# Side-chain replacements in a minibinder for an Acholeplasma acetyltransferase

The target is [ribosomal protein bS18]-alanine N-acetyltransferase from Acholeplasma.

Target sequence: MIIKASKEYIKKIIEIELDALGHTLGESFFELEMDNPFSRIYLYEKDNEFVGYISLRIVDEKAELLNFGVKKLYQNQGIGQKIFSFVLEELKKEKVKTLILEVRSKNHTAIHFYQKFGGKKIHELKNYYGDDDAHIYLLEVK

Starting binder sequence: SEEREIKKEARAYKREMRKEAKAKLKELKADPKYKSDVDIYGALYEVIGNEINKDLREMFGGRMPPADLNKLVRAINRNVFLFVDSDKDLD

Folding the sequences together gives this model.
Amino acid sequence: MIIKASKEYIKKIIEIELDALGHTLGESFFELEMDNPFSRIYLYEKDNEFVGYISLRIVDEKAELLNFGVKKLYQNQGIGQKIFSFVLEELKKEKVKTLILEVRSKNHTAIHFYQKFGGKKIHELKNYYGDDDAHIYLLEVK
Amino acid sequence: SEEREIKKEARAYKREMRKEAKAKLKELKADPKYKSDVDIYGALYEVIGNEINKDLREMFGGRMPPADLNKLVRAINRNVFLFVDSDKDLD
């Protein structure tokens, strides 16, 4: 079940980020981001637990993915696909045409996932993460 | 304070790079060589994205923790590209 996040869920988002990604944007970031009118943040609930989330921003006809994660125990169960498909439908409703995202060059699982949804690599940024390069993907919202 | 001065410099830099990115995007959209959003935004990232990454690390390297610098680079890059062809602004 997917819900729109609010400030009461910030600590749950951080738990997901730490479990899934090994780092977090942090409580201070989300306090401000929840007040950002361009922000869209959704949580996925399973077994009375929030196990996945996605954070993105929309300006006019473009969207940018900020973070996306599913807790390790719940990975490889189609949850990531359910979250991403939901977001693509929300983007379509808002008449967004393109979704841009960045992914670590070493994250082959995520790269394959985005390619499956029709994402195309448009560039690489050296040392973008400090310890890794970024691949920049563009996905058309159809 | 040093933190306040960094924020001021970063905001000024972000504003200038958005201006440069808008100008470059207009040039790319007018060039018949670039026929798709993949080609246009790929070229834009090549010029503007690499410049942002390089400039911010030169400007703020040694003035903040490396993890915070990485976050700043990503934040400015994202803002410049997301707002490049819009009248809207986050700040």

Nothing here is measured; every structure and outcome is a computed prediction.

## Step 1: Leu82Arg

Leu82, in binder helix 3, rests against target Arg57, Val59, Lys62 and Ala63. How does Leu82Arg affect affinity?

Prediction: Affinity falls sharply. The new arginine loses that packing and sits near target Arg57, where like charges probably repel. The starting sequence remains the working design.

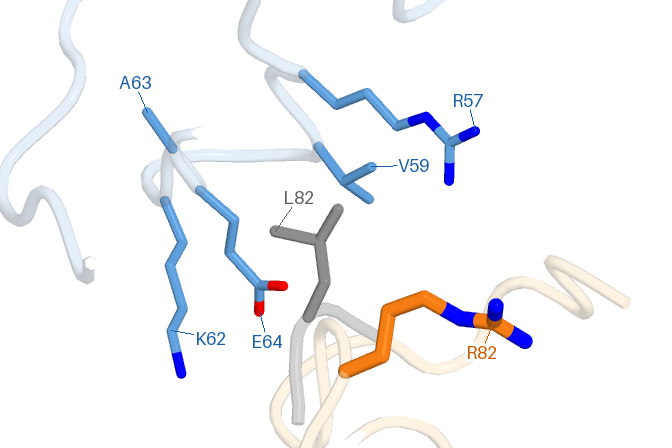
Leu82Arg, with the old side chain gray, the new one orange, and target residues including Arg57 and Val59 blue. Here and below, any dashes link polar atoms that lie close in one sampled model; the description keeps to bonds found in a majority of the models.

## Step 2: Arg57Tyr + Leu82Phe

The binder's own Arg57, in helix 2, hydrogen-bonds to the backbone of target Asn127 and Tyr128, while Leu82 covers the patch around target Val59. What is the verdict on this pair?

Prediction: Very unfavorable. Phe82 still packs, but Tyr57 finds no steady partner, and neighboring hydrogen bonds to the target's 126–129 loop disappear. Releasing that loop may contribute.

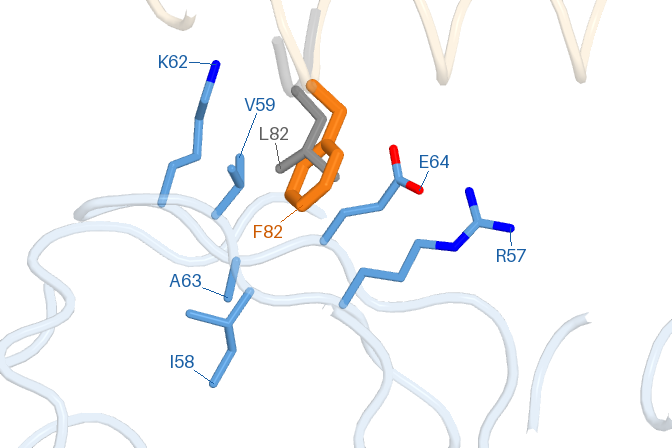
Leu82Phe beside target Arg57, Val59 and Glu64.

## Step 3: Gly49Leu + Asn77Tyr

Gly49 in binder helix 2 grazes target Leu125, and Asn77 in helix 3 meets target Tyr128. Is the target held less tightly after these replacements?

Prediction: Yes, less tightly. Leu49 reaches target His123 and Leu125, but Tyr77 leaves Tyr128 and only brushes target Ile100. The combined bulk may fit poorly.

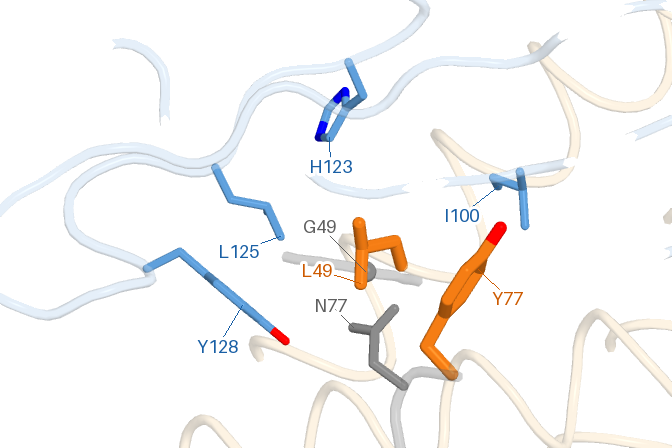
Gly49Leu + Asn77Tyr with target Ile100, His123, Leu125 and Tyr128.

## Step 4: Arg57Phe + Leu90His

Binder Arg57 holds the target's 126–129 loop, and Leu90, in the binder's tail, touches target Asn36 and Phe38. True or false: these replacements favor binding.

Prediction: False; they disfavor it. His90 keeps the Phe38 contact, but Phe57 has no lasting partner. Its ring cannot donate arginine's hydrogen bonds, a plausible cost.

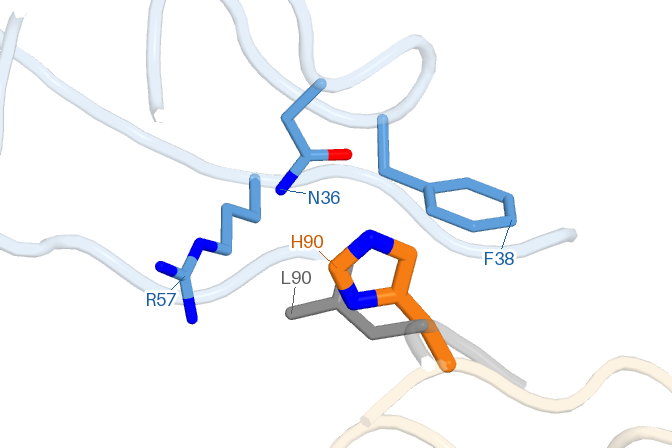
Leu90His near target Asn36 and Phe38.

## Step 5: Glu46Asp + Gly49Lys

In binder helix 2, Glu46 touches target His123 and Gly49 lies near target Leu125. Does this pair weaken or strengthen the grip?

Prediction: It weakens it greatly. Asp46 retains its contact and Lys49 forms a salt bridge with target Glu102, but hydrogen bonds to the target's 126–129 loop are lost. As in step 3, a long side chain at position 49 may disturb the helix's seating.

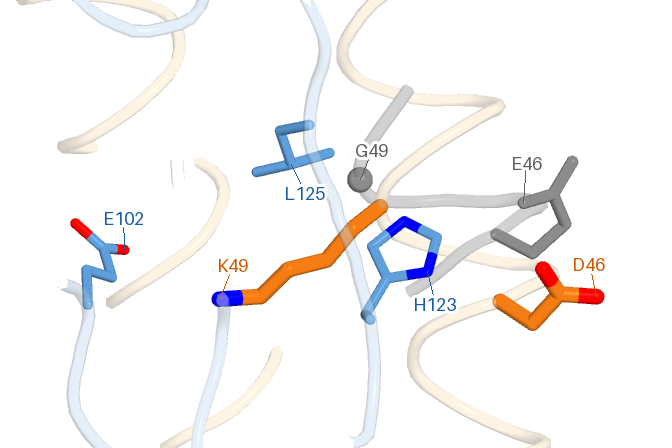
Glu46Asp + Gly49Lys with target Glu102, His123 and Leu125.

## Step 6: Ser86Val + Leu90Ala

In the binder's tail, Ser86 hydrogen-bonds to target Asp60, and Leu90 leans on target Asn36 and Phe38. Do these replacements reduce affinity?

Prediction: Yes, they do. Val86 trades the hydrogen bond for packing against target Val59, and Ala90 loses steady contact. Either loss could matter.

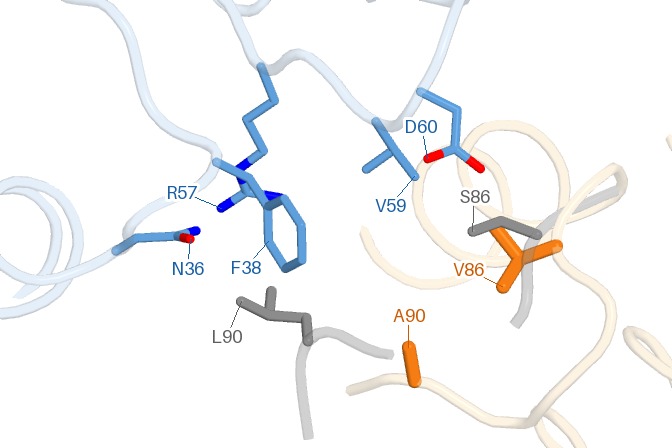
Ser86Val + Leu90Ala near target Phe38, Val59 and Asp60.

## Step 7: Glu51Lys

Glu51, in binder helix 2, has no consistent contact with the target. What does reversing its charge do to affinity?

Prediction: Affinity increases, and Glu51Lys enters the working design. Lys51 has no steady partner either, so the contacts do not explain the gain.

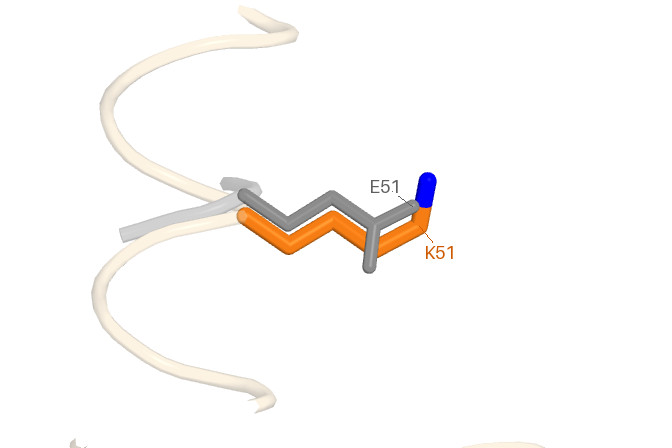
Glu51Lys, with no target residue close enough to draw.

## Step 8: Leu82Ala + Val84Leu

In binder helix 3, Leu82 now touches target Arg57, Val59, Ala63 and Glu64, while Val84 skims target Lys62. How does this pair rate?

Prediction: Strongly unfavorable. Ala82 scarcely reaches Glu64, and Leu84 makes no stable contact. Alanine is probably too small to cover leucine's patch, though its effect is not isolated.

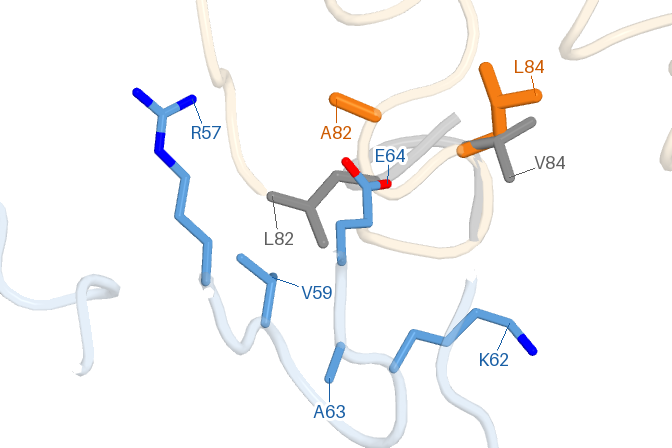
Leu82Ala + Val84Leu beside target Val59, Lys62 and Glu64.

## Step 9: Tyr45Lys + Val73Phe

Tyr45 in binder helix 2 lies across target Ile100, Ile122, His123, Leu125 and Ile136. Val73 in helix 3 meets target Tyr128. Does binding loosen when both are replaced?

Prediction: Yes, considerably. Phe73 adds contact with Leu125, but Lys45 keeps only His123 and Ile136. A flexible, charged chain likely suits this mostly hydrophobic sheet poorly.

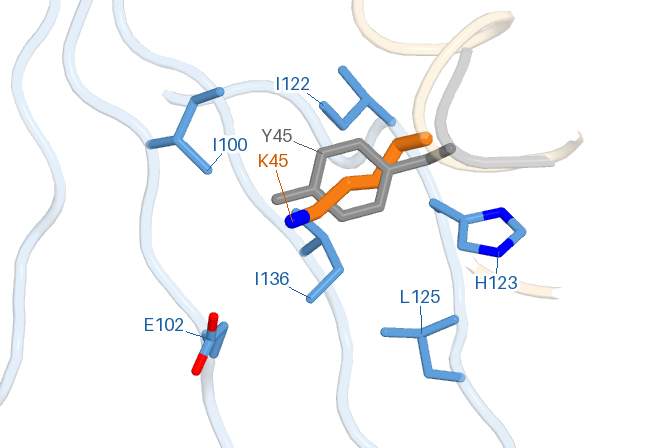
Tyr45Lys against target Ile100, Ile122, His123 and Ile136.

## Step 10: Asp37Lys + Arg78Met

Asp37 in binder helix 2 touches target Thr98. Arg78 in helix 3 contacts target Glu64, bonds to the Leu66 backbone and pairs with Glu102. True or false: these replacements favor binding.

Prediction: True, and both join the working design. Lys37 hydrogen-bonds to Thr98, and Met78 packs against Glu64 and Leu66. Binder Arg74 takes over the bonds to Leu66 and Glu102, which may let methionine add nonpolar packing at little cost.

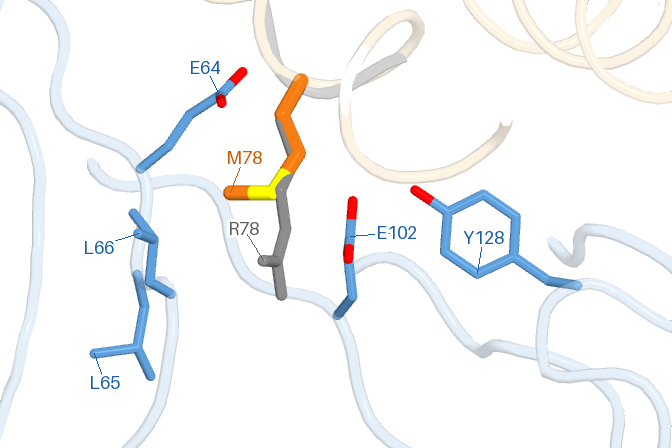
Arg78Met among target Glu64, Leu66 and Glu102.

## Step 11: Asp89Thr

Asp89, in the binder's tail, only brushes target Phe38. Does threonine weaken or strengthen the grip?

Prediction: Neither; it is essentially unchanged. Thr89 is just as peripheral, which probably explains the tolerance. The working design keeps Asp89.

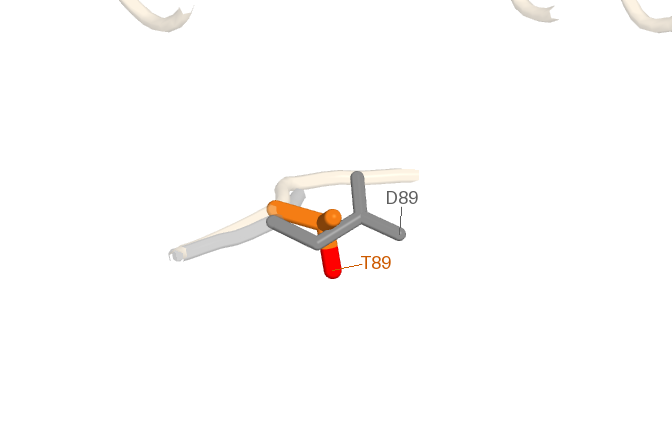
Asp89Thr, with no target residue near enough to show.

## Step 12: Tyr45Leu + Phe81Tyr

Binder Tyr45 covers the target's isoleucine-rich patch, and Phe81 in helix 3 makes a backbone hydrogen bond to target Lys62. Does this pair lower affinity?

Prediction: Yes, steeply. Tyr81 bonds to target Thr98 and packs against Lys62, Ile100 and Leu138, but Leu45 loses target His123 and Ile136. The added contacts apparently cannot make up for the missing ring.

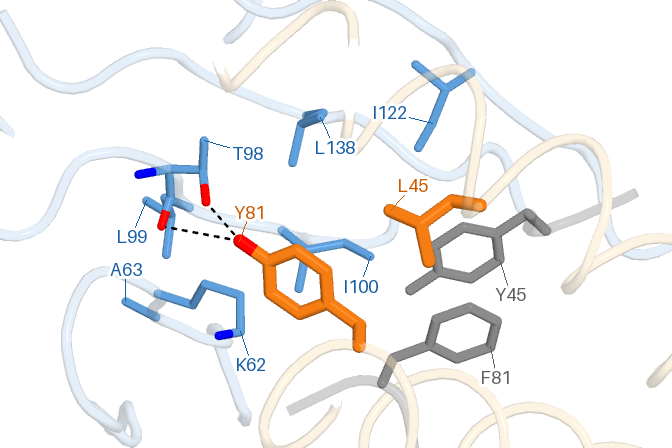
Tyr45Leu + Phe81Tyr with target Lys62, Thr98, Ile100 and Ile122.

## Step 13: Met78Lys

Binder Met78 sits against target Glu64 and Leu66. What effect does lysine have on affinity?

Prediction: Affinity decreases. Lys78 gains a salt bridge with target Glu102 and a bond to the Leu65 backbone, but leaves Leu66. These polar contacts may not repay the cost of stripping water from the charge.

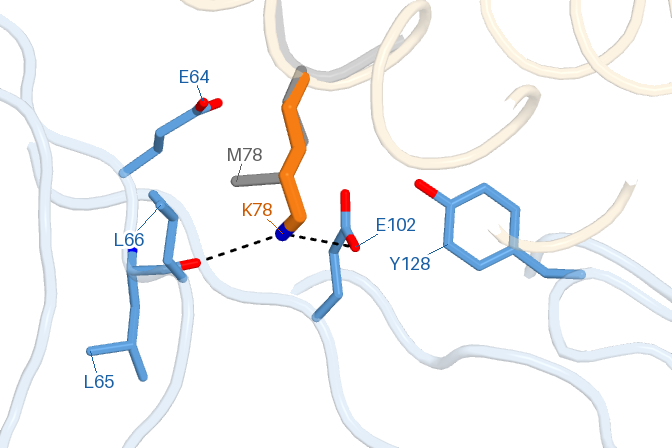
Met78Lys near target Glu64, Leu65, Leu66 and Glu102.

## Step 14: Asn53Trp + Ser86Val

Asn53 in binder helix 2 bonds to the backbone of target Lys126, and binder Ser86 to target Asp60. What is the verdict on replacing both?

Prediction: Binding drops substantially. Trp53 keeps its bond, but Val86 cannot, and binder Arg57 loses its bond to target Tyr128. Tryptophan's bulk and the missing serine hydroxyl could both contribute.

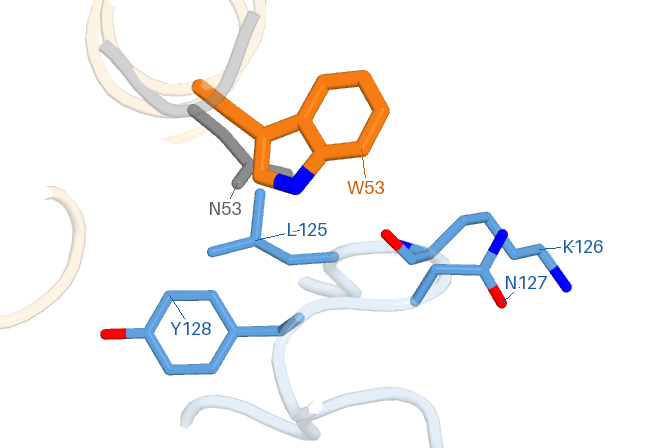
Asn53Trp beside target Lys126, Asn127 and Tyr128.

## Step 15: Asp85Phe

Asp85, in the binder's tail, makes glancing contact with target Asp60. Is the target bound less tightly with phenylalanine here?

Prediction: Yes, far less tightly, although Phe85 packs against target Lys62. An acidic group may suit that lysine's surroundings better than an oily ring.

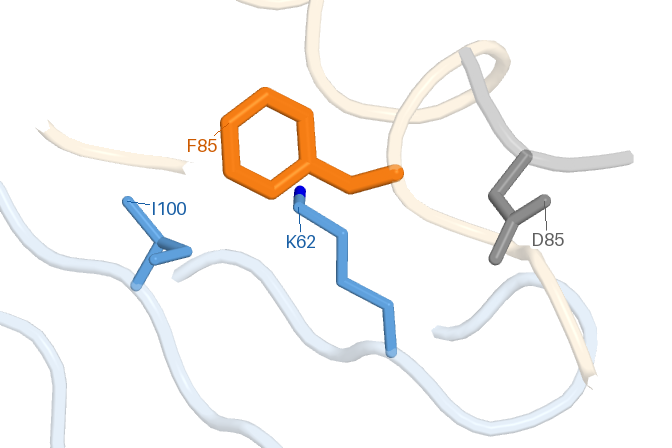
Asp85Phe with target Lys62 and Ile100.

## Step 16: Glu46Asp + Phe83Met

Binder Glu46 touches target His123, while Phe83 in helix 3 nestles against target Phe38 and Val59. True or false: this pair helps binding.

Prediction: False; it hurts badly. Asp46 still reaches His123, but Met83 loses Phe38. Lost aromatic packing is a plausible cause, although Glu46Asp, also present in step 5, may share the blame.

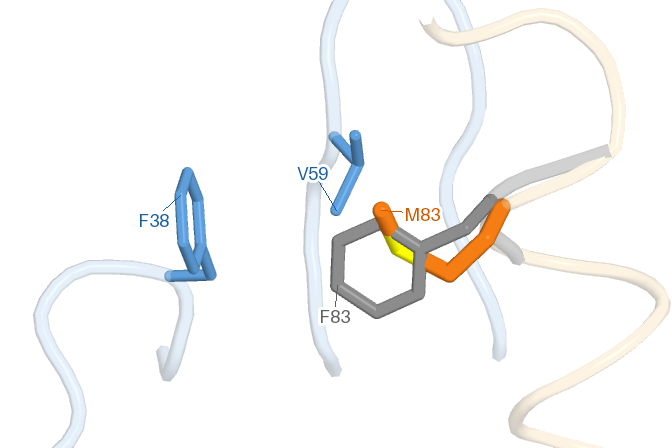
Phe83Met beside target Phe38 and Val59.

## Step 17: Leu90Thr

Binder Leu90 rests on target Phe38. Does a smaller, more polar threonine loosen or tighten the grip?

Prediction: Neither, to any clear degree. Thr90 preserves the contact, suggesting that leucine is not essential here. The working design retains Leu90.

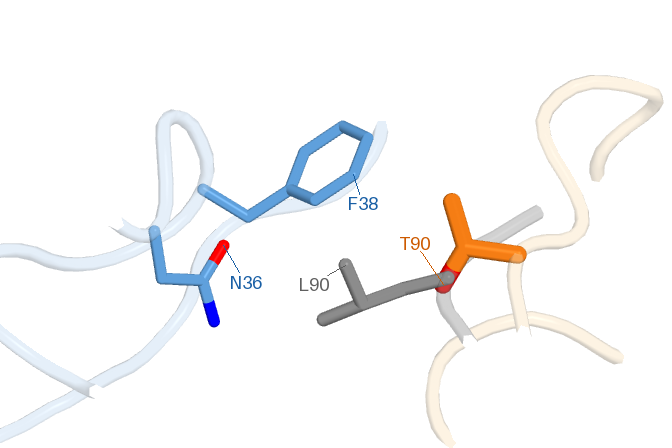
Leu90Thr near target Asn36 and Phe38.

## Step 18: Tyr45Phe

Binder Tyr45 contacts target Ile100, Ile122, His123 and Ile136. Does removing just its hydroxyl reduce affinity?

Prediction: Yes, greatly. Phe45 touches the same residues, so its contacts do not explain the drop. Binder Phe81 and Leu82 lose backbone bonds to target Lys62 and Glu64, hinting that the hydroxyl helps position the interface.

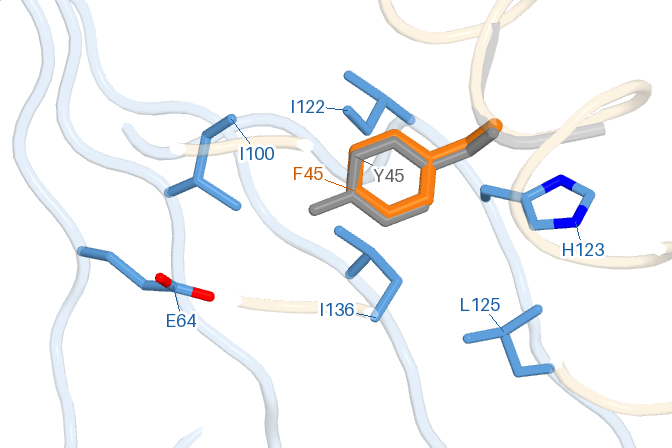
Tyr45Phe among target Glu64, Ile100, Ile122, His123 and Ile136.

## Step 19: Asn50Asp + Asn77Met

Asn50 in binder helix 2 hydrogen-bonds to target His123, and Asn77 in helix 3 touches and bonds to target Tyr128. How does affinity respond to these replacements?

Prediction: It increases, and both are kept. Asp50 retains the bond and also packs against His123, while Met77 spans target Leu125 and Tyr128. Flexible methionine may fit where the rigid tyrosine of step 3 does not, but neither replacement can be credited alone.

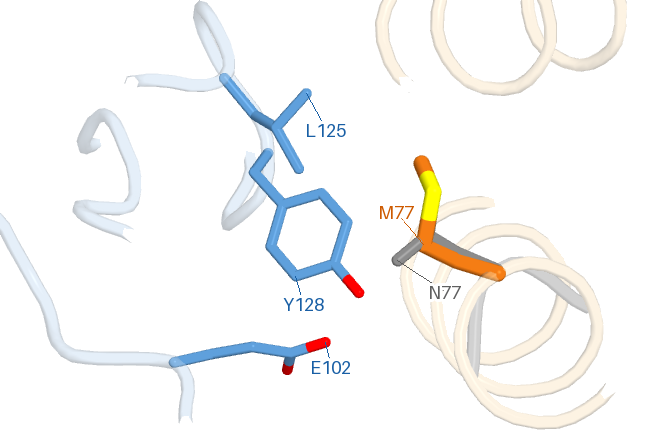
Asn77Met with target Glu102, Leu125 and Tyr128.

## The final design

The best design carries Asp37Lys + Asn50Asp + Glu51Lys + Asn77Met + Arg78Met and is predicted to bind far better than the start.

Final sequence: SEEREIKKEARAYKREMRKEAKAKLKELKADPKYKSKVDIYGALYEVIGDKINKDLREMFGGRMPPADLNKLVRAIMMNVFLFVDSDKDLD

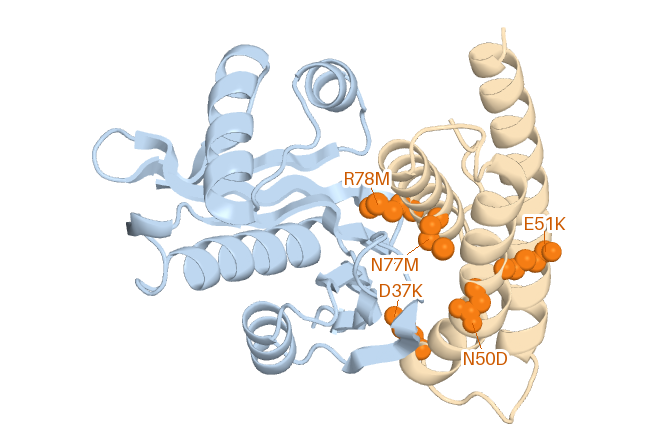
The final complex, with the target pale blue, the binder pale orange and the changed side chains as orange spheres.

## What this target wants from a binder

The predictions favor tyrosine at binder position 45, over the target's isoleucine-rich sheet; even phenylalanine falls well short. They also favor Leu82 and an aromatic Phe83 around target Val59 and Phe38. Flexible, nonpolar methionines suit binder positions 77 and 78, though they arrive together with Asp50 and Lys37, which hydrogen-bond to target His123 and Thr98. Binder Lys51 helps for reasons that remain unclear.

Around this packing, the favored models keep polar anchors. Binder Asn53, Arg57 and Asn70 hold the backbone of the target's 126–129 loop, Arg74 pairs with target Glu102, and Ser86 and Lys88 engage target Asp60. Binder positions 89 and 90 tolerate threonine.

The predictions argue against arginine at binder position 82, lysine in place of Met78 and phenylalanine at 85. Less certainly, because the evidence comes from paired replacements, they disfavor bulk at 49, aromatic rings at 57 and valine at 86.